Researcher: A histidine sits among leucines on a helical face of our target, a putative bacterial aspartyl beta-hydroxylase, and a nanobody is modelled against that face.

The target sequence is: MNAAFYPLDDFPPLARLADHCALIQREVAALQAPLLDIDRTDKPHQQVHAELDEHLRQGGSYGWLKGWGAAGGNRDWTQYPLLFQDTPLAPALAALPQTLALLQTLDGIKVASLARLAPHSFLSTHRHPEIRAEGLLQMHLTLSAASEANYAYLNVAGQFHQHQAGSAVIFDGSQDHFVVNASQAPRTILYLEFNKARAGR

The starting binder is: EVQLLESGGGEVQPGGSLRLSCAASGFNIEFDAMSWYRQAPGKQREWVSVIRKGGRITYAESVKGRFTISRDNAKNTLYLQMSSLRAEDTAVYYCAKIEDSYKFFRIYWGQGTLVTVKP

Folding the sequences together gives this model.
Amino acid sequence: MNAAFYPLDDFPPLARLADHCALIQREVAALQAPLLDIDRTDKPHQQVHAELDEHLRQGGSYGWLKGWGAAGGNRDWTQYPLLFQDTPLAPALAALPQTLALLQTLDGIKVASLARLAPHSFLSTHRHPEIRAEGLLQMHLTLSAASEANYAYLNVAGQFHQHQAGSAVIFDGSQDHFVVNASQAPRTILYLEFNKARAGR
Amino acid sequence: EVQLLESGGGEVQPGGSLRLSCAASGFNIEFDAMSWYRQAPGKQREWVSVIRKGGRITYAESVKGRFTISRDNAKNTLYLQMSSLRAEDTAVYYCAKIEDSYKFFRIYWGQGTLVTVKP
């Protein structure tokens, strides 16, 4: 049985990323981006990026995608794409230049995005078998959460991590996991999928 | 003191080639992520390419296959070899050092070198 969670210190470049949480928090707090009518449910990344490109070509603004877990797209679970296969998405680089420059110092990042979970919301138990199949792990760096009565959690294989601003966790999302935000404020993370072998150097 | 000095810009015909250089001082380029950016008149600065501490390279889609980033650690110099140049490649090109150390993050910029691709 593989570990549900991995020590952050086993991945020094990711530990350094987490040390810059305040810089990332400041840029993300200034972000003014709409919720788009693009549902990422059951779509490969390339298809989602093509839909974003078309939206921009039509004069739209870059913004948050509806997540999965609800019919027609989940407005309570939204994602803002930053980087794919070590390559920044150009509008994200324009909006978050320091965060993207920092991410570009890393190697082996398949996906980087912001992920936001609305108050009183959850994403039920699921698993991503591609994580294990592709030799990946996931990281949550919590950028913001409720300042009082913070009840935002990740659970992996029955073990909990509380999403507190500035906290980071590395986990194996090929195992059963869920997220919950029982707080009265949204919870926003920097989310990574990264190559376990490459990101440790 | 960190200094980055770009050179090698100039005028070139479409389809032509140029090699940009970025002489670095005050640090060893081997131990930092080094990047090229560019800024066309009236536009936001955009990323072109990065070479990471471990040597792994990524390019912006618009330049992939035409541009090559490299570094010479003995000369402490970053390069951008540009080929198959197009009008849309006209911009001021900037060398950048991305410093990412314990609780310290800063992007250091050169002063830029102008590349003009003539019609």

Modeller: None of these binders has been made or assayed, so structures and outcomes alike are predictions. That histidine, target His20, meets the binder's CDR3, while CDR2 reaches the target loops carrying Asp86 and Asp107.

Researcher: What happens with p.Thr58Asn and p.Phe105Glu?

Modeller: Binder Thr58 rests on target Asp86, and Phe105 against target His20, Leu23, Gln98, Ala101 and Leu102. The mutant ranks far worse than the start, with no reliable placement. A charge probably suits that greasy patch poorly, though either substitution could be responsible.

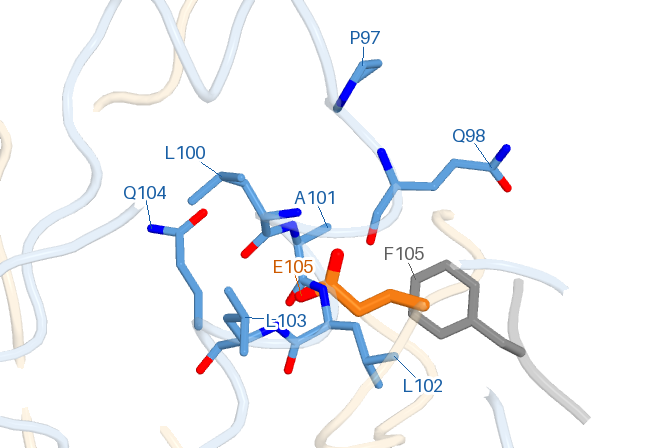
The p.Phe105Glu substitution is overlaid on the earlier pose near target Ala101 and Leu102, with the old side chain gray, the new orange and the target blue. Each close-up shows one of several predicted models, with close polar atoms joined by dashes; the text goes by what most predictions agree on, which may be fewer bonds.

Researcher: And p.Lys53Asp with p.Phe104His?

Modeller: Binder Lys53 lies near the like-charged target Arg16, and Phe104 grazes target His20. Computed binding is essentially unchanged, so the start remains the current lead. Asp53 finds no lasting partner and His104 still only grazes, suggesting that both side chains are peripheral.

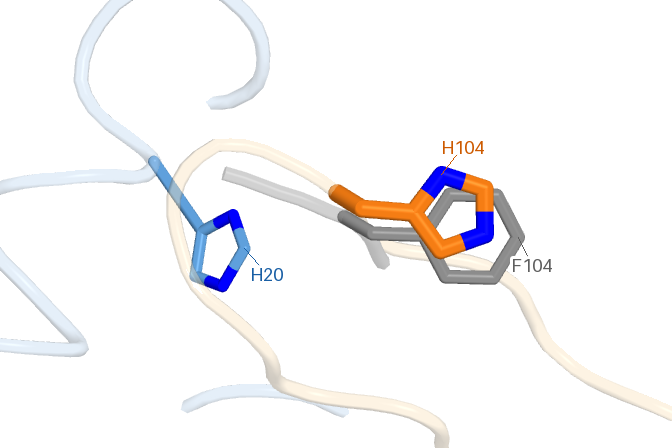
The p.Phe104His substitution appears beside target His20.

Researcher: What about p.Arg52Val, p.Ser101Gly and p.Tyr102Leu?

Modeller: Binder Arg52 hydrogen-bonds to the backbone of target Gln104 and Leu106, Ser101 brushes target His20, and Tyr102 leans on target Asp19. This mutant scores below the current lead, and its pose is uncertain. Valine cannot supply arginine's hydrogen bonds, which may contribute.

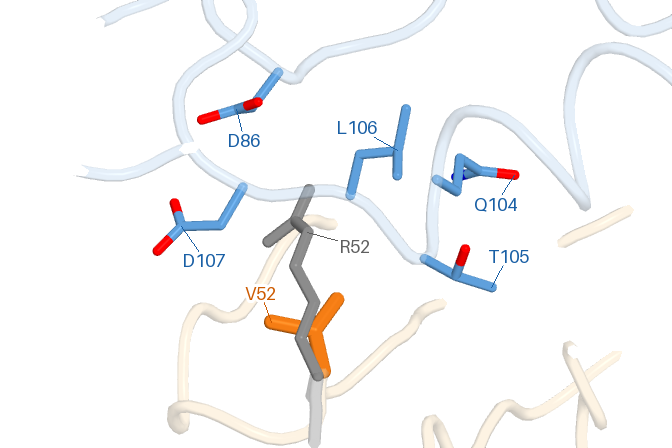
Target Asp86 and Gln104 through Asp107 surround p.Arg52Val.

Researcher: How does p.Asp100Val fare?

Modeller: In CDR3, Asp100 forms a salt bridge with target Arg16, hydrogen-bonds to target His20 and Thr105, and touches target Leu102. Computed binding goes up sharply, making this the current lead. Val100 contacts target Leu102 and Thr105, and the backbone of binder Phe104 bonds to target His20. Stripping water from a carboxylate beside leucine probably costs more than its polar contacts repay.

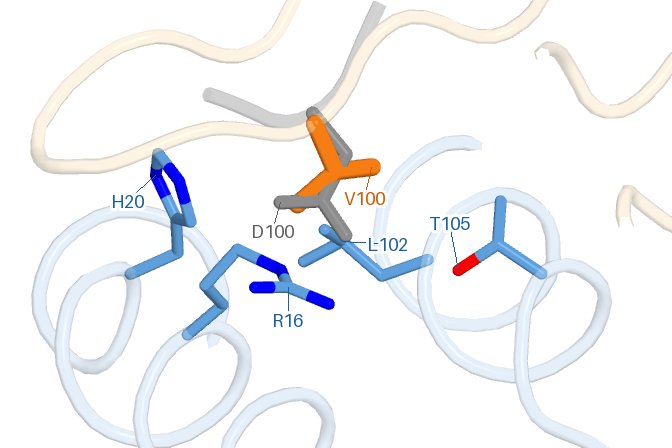
The p.Asp100Val substitution sits among target Arg16, His20, Leu102 and Thr105.

Researcher: With Val100 kept, what does p.Arg52Asn do?

Modeller: Binder Arg52 now bonds to the backbone of target Asp86, Gln104 and Leu106. The substitution is predicted to impair binding. Asn52 keeps the Leu106 bond and adds one to target Asp107, but seems too short to span both loops.

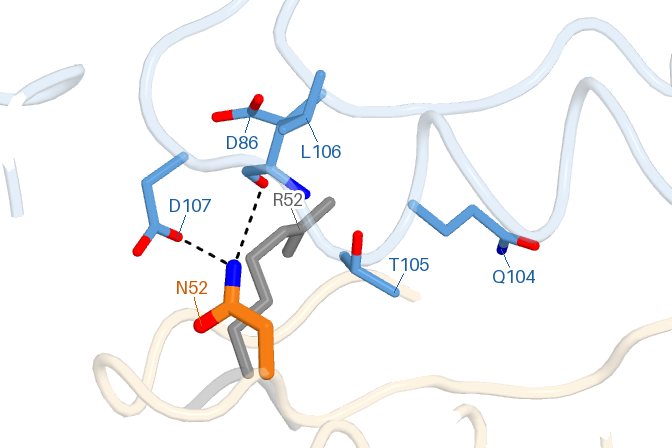
The p.Arg52Asn substitution is drawn with target Asp86, Leu106 and Asp107.

Researcher: And p.Ile98Asn?

Modeller: Ile98, in CDR3, lies against target Ala101 and Thr105. The mutant ranks far worse and has no dependable pose. An amide likely fits badly against those methyl groups.

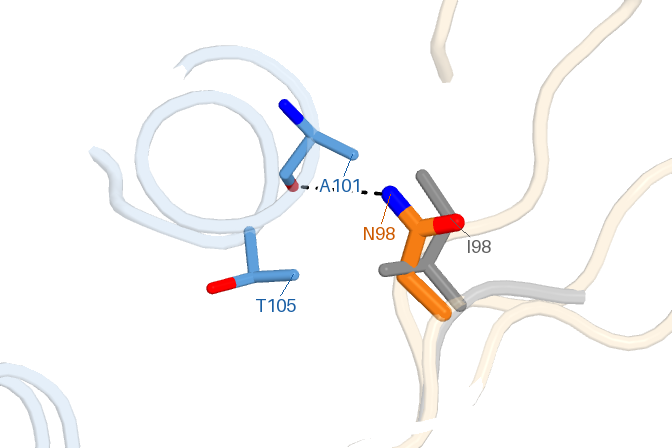
Target Ala101 and Thr105 appear beside p.Ile98Asn.

Researcher: What of p.Arg56Gly and p.Thr58Ser, both in CDR2?

Modeller: Arg56 forms salt bridges with target Asp86 and Asp107 but lies near target Arg198, while Thr58 touches Asp86. The pair scores above the current lead and replaces it. Gly56 hardly reaches the target, and Ser58 bonds to the Asp86 backbone. Binder Tyr37 and the Lys103 backbone gain bonds to target Gln104 and Asp19, respectively. Less charge repulsion or a closer loop fit could explain the gain.

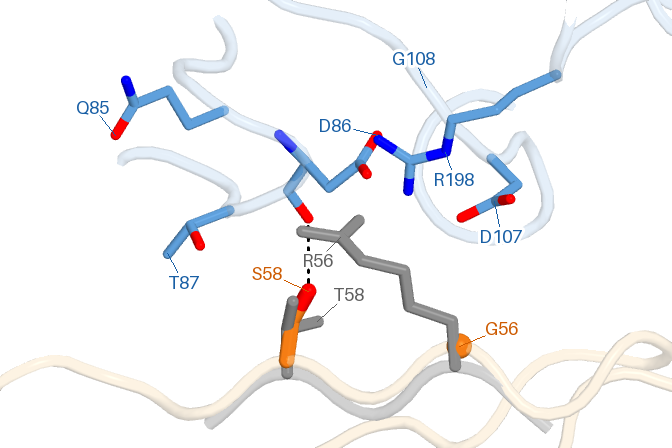
Both p.Arg56Gly and p.Thr58Ser are shown with target Asp86, Asp107 and Arg198.

Researcher: How about p.Val50His, p.Ser58Tyr and p.Phe104Asn?

Modeller: Binder Val50 skims target Gln104, Ser58 bonds to target Asp86, and the Phe104 backbone to target His20. Computed binding drops steeply, with no trustworthy pose. Crowding by the larger CDR2 side chains is one possible cause.

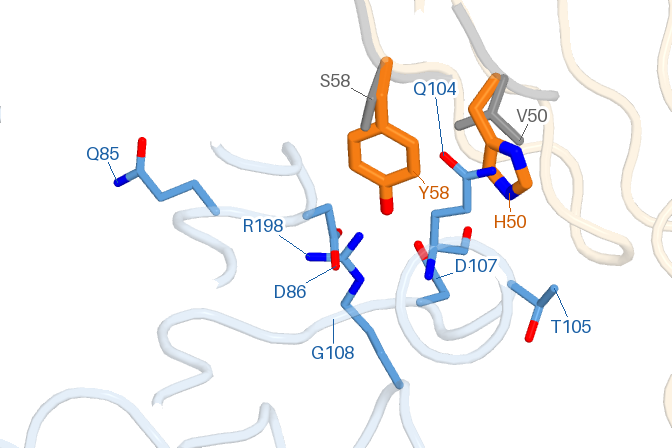
Here p.Ser58Tyr and p.Val50His are overlaid on the earlier pose near target Asp86 and Gln104.

Researcher: And p.Ser35Gln?

Modeller: Ser35, in CDR1, only just reaches target Gln104. The mutant scores far below the current lead. Gln35 merely brushes target Ala101 and Gln104, while binder Tyr37, Trp47 and Lys103 each lose a contact. The longer side chain may wedge the surfaces apart.

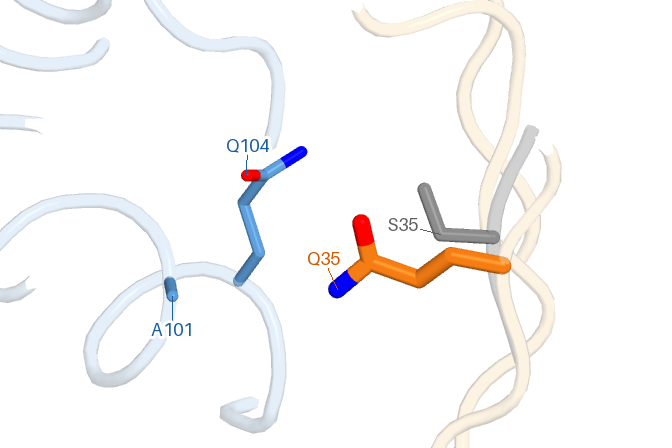
The p.Ser35Gln substitution faces target Ala101 and Gln104.

Researcher: What comes of p.Ile98Leu with p.Phe105His?

Modeller: Binder Ile98 touches target Gln104 and Thr105, and Phe105 covers the patch around target Leu23. The pair is predicted to impair binding greatly. His105 keeps those neighbours and bonds to target Gln98, but Leu98 makes only glancing contact. Looser packing or added polarity could be the cost.

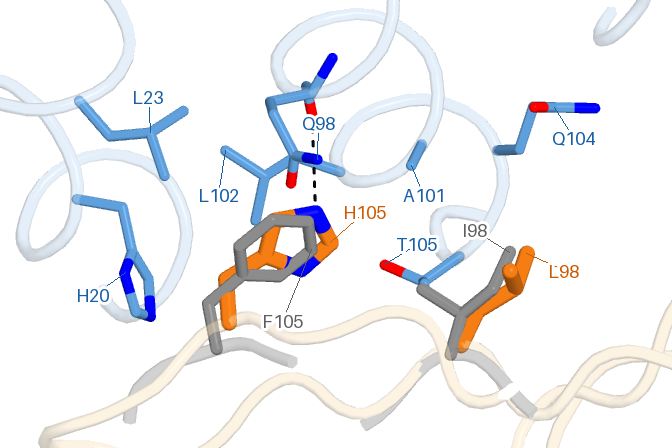
Both p.Phe105His and p.Ile98Leu appear with target Leu23, Gln98 and Thr105.

Researcher: And p.Tyr102Asn?

Modeller: Binder Tyr102 rests on target Asp19. The mutant ranks about level and is not kept. Asn102 bonds to Asp19 and touches target Arg16, while binder Lys103 loses its Asp19 bond, perhaps an even trade.

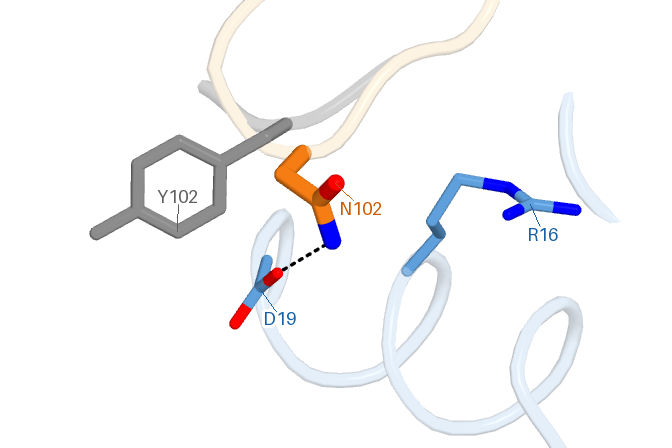
Target Arg16 and Asp19 are drawn beside p.Tyr102Asn.

Researcher: What about p.Asp32Tyr, p.Val100Trp and p.Tyr102Ser?

Modeller: Binder Asp32 has no stable contact, Val100 meets target Leu102 and Thr105, and Tyr102 meets target Asp19. Computed binding goes up, and all three join the current lead. Tyr32 stays unengaged and Ser102 still touches Asp19. Trp100 spreads across target Arg16, Leu17, His20, Leu102 and Leu106 and bonds to Thr105. Binder Ser35 and Gln44 gain bonds to target Gln104 and Ala94, respectively. Fuller burial of the leucines is a plausible reason, though no mutant isolates it.

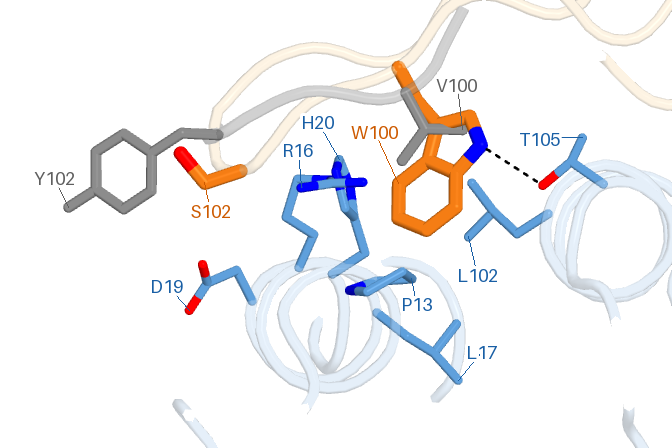
Both p.Val100Trp and p.Tyr102Ser are shown with target Leu17, Asp19, His20 and Leu102.

Researcher: How do p.Ser35His, p.Ser102Tyr and p.Phe105Thr fare?

Modeller: Binder Ser35 bonds to target Gln104, Ser102 touches target Asp19, and Phe105 covers target Leu23 and Leu102. The mutant ranks far worse and cannot be placed reliably. Crowding at position 35 and loss of the ring at 105 are both candidates.

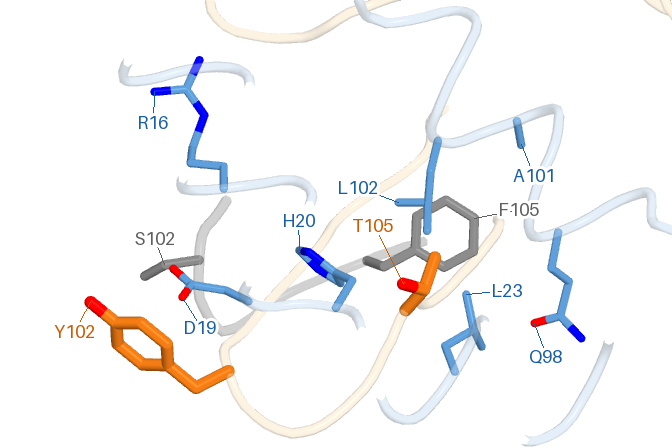
Target Asp19, Leu23 and Leu102 accompany p.Phe105Thr and p.Ser102Tyr.

Researcher: And p.Tyr59Phe, p.Ile98Leu and p.Trp100Leu?

Modeller: Binder Tyr59 grazes target Thr87, Ile98 meets target Gln104 and Thr105, and Trp100 spans the leucines near target His20. This scores below the current lead. Phe59 still grazes, Leu98 loses Gln104, and Leu100 gives up target Leu17, Leu106 and the Thr105 bond. Reduced packing probably contributes.

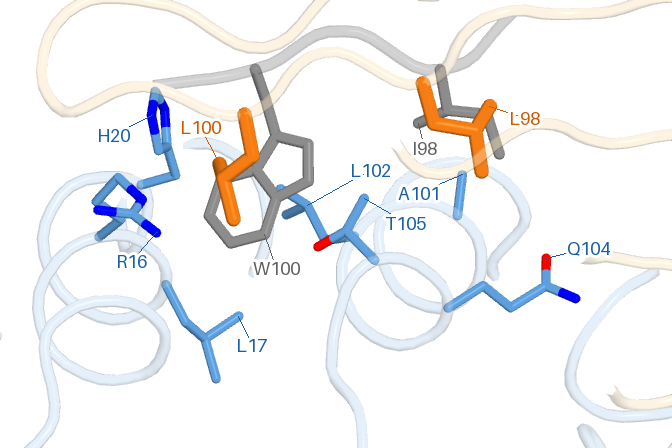
Both p.Trp100Leu and p.Ile98Leu appear with target Leu17, His20 and Thr105.

Researcher: What does p.Arg52Met do?

Modeller: Binder Arg52 still bonds to the backbone of both target loops. Computed binding falls heavily, leaving no credible pose. Methionine has length but no side-chain donors, which suggests those hydrogen bonds matter.

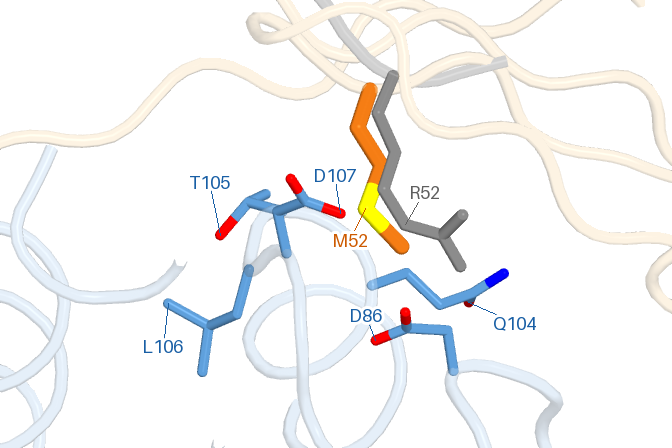
The p.Arg52Met substitution sits near target Asp86, Gln104 and Leu106.

Researcher: And p.Arg52Asn, p.Ile98Tyr and p.Trp100Ser together?

Modeller: Binder Arg52 bridges the target loops, Ile98 lies on target Gln104 and Thr105, and Trp100 covers the leucines. The mutant ranks far worse. Asn52 scarcely makes contact, Tyr98 adds target Ala101, and Ser100 bonds to target His20 but leaves the leucines. Losses at positions 52 and 100 may compound.

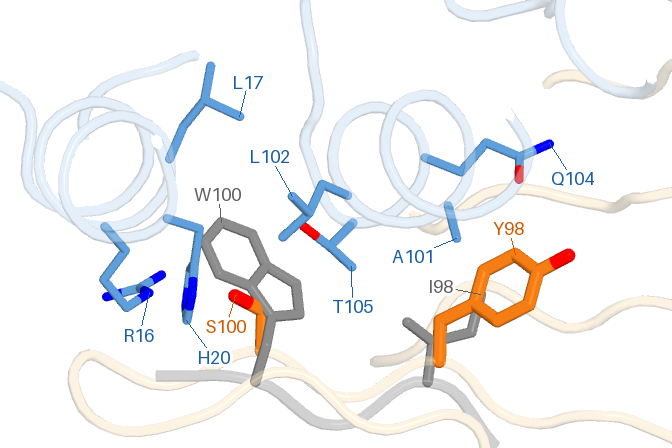
Target His20, Ala101 and Thr105 are shown with p.Trp100Ser and p.Ile98Tyr.

Researcher: What about p.Trp100Phe with p.Ile107Trp?

Modeller: Binder Trp100 covers the leucines and bonds to target Thr105, while Ile107 touches target Ala101. The pair scores far below the current lead. Phe100 loses target Leu106 and the Thr105 bond, Trp107 bonds to target Gln98, and binder Ser35 and Gln44 lose their bonds. Either the smaller ring at 100 or the bulk at 107 might shift the fit.

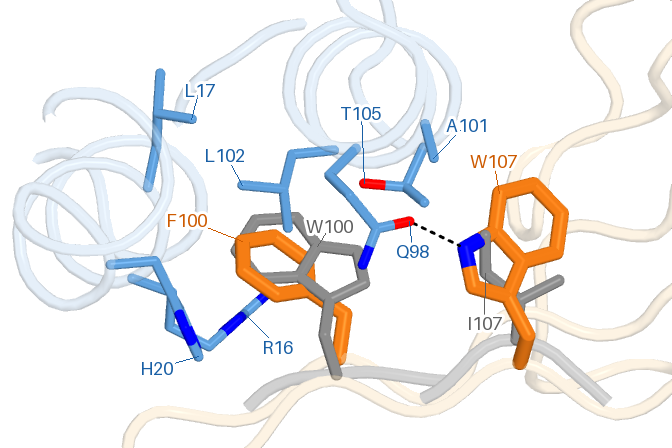
Both p.Trp100Phe and p.Ile107Trp appear with target His20, Gln98, Ala101 and Thr105.

Researcher: Which design ranks best overall?

Modeller: The one carrying p.Asp32Tyr, p.Arg56Gly, p.Thr58Ser, p.Asp100Trp and p.Tyr102Ser. Its predicted binding is far better than the start's, with a confidently modelled interface.

Its sequence is: EVQLLESGGGEVQPGGSLRLSCAASGFNIEFYAMSWYRQAPGKQREWVSVIRKGGGISYAESVKGRFTISRDNAKNTLYLQMSSLRAEDTAVYYCAKIEWSSKFFRIYWGQGTLVTVKP

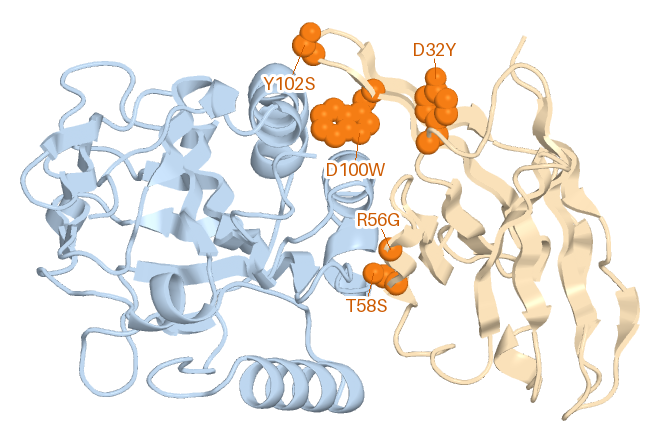
The whole complex shows the target in pale blue, the binder in pale orange and side chains that differ from the start as orange spheres.

Researcher: What does this target want from a binder?

Modeller: The predictions favor a hydrophobic CDR3 face against the helices, built from binder Ile98, Trp100, Phe105 and Ile107, although support for the last three comes from combined substitutions. They also favor Arg52 for bonding to the target backbone, a small Ser35 beside target Gln104, and the compact pair Gly56 and Ser58. Binder positions 53, 102 and 104 appear more tolerant. They argue against charged or small polar side chains in the hydrophobic face, against replacing Arg52, and against added bulk at position 35 and possibly 50, 58 and 107.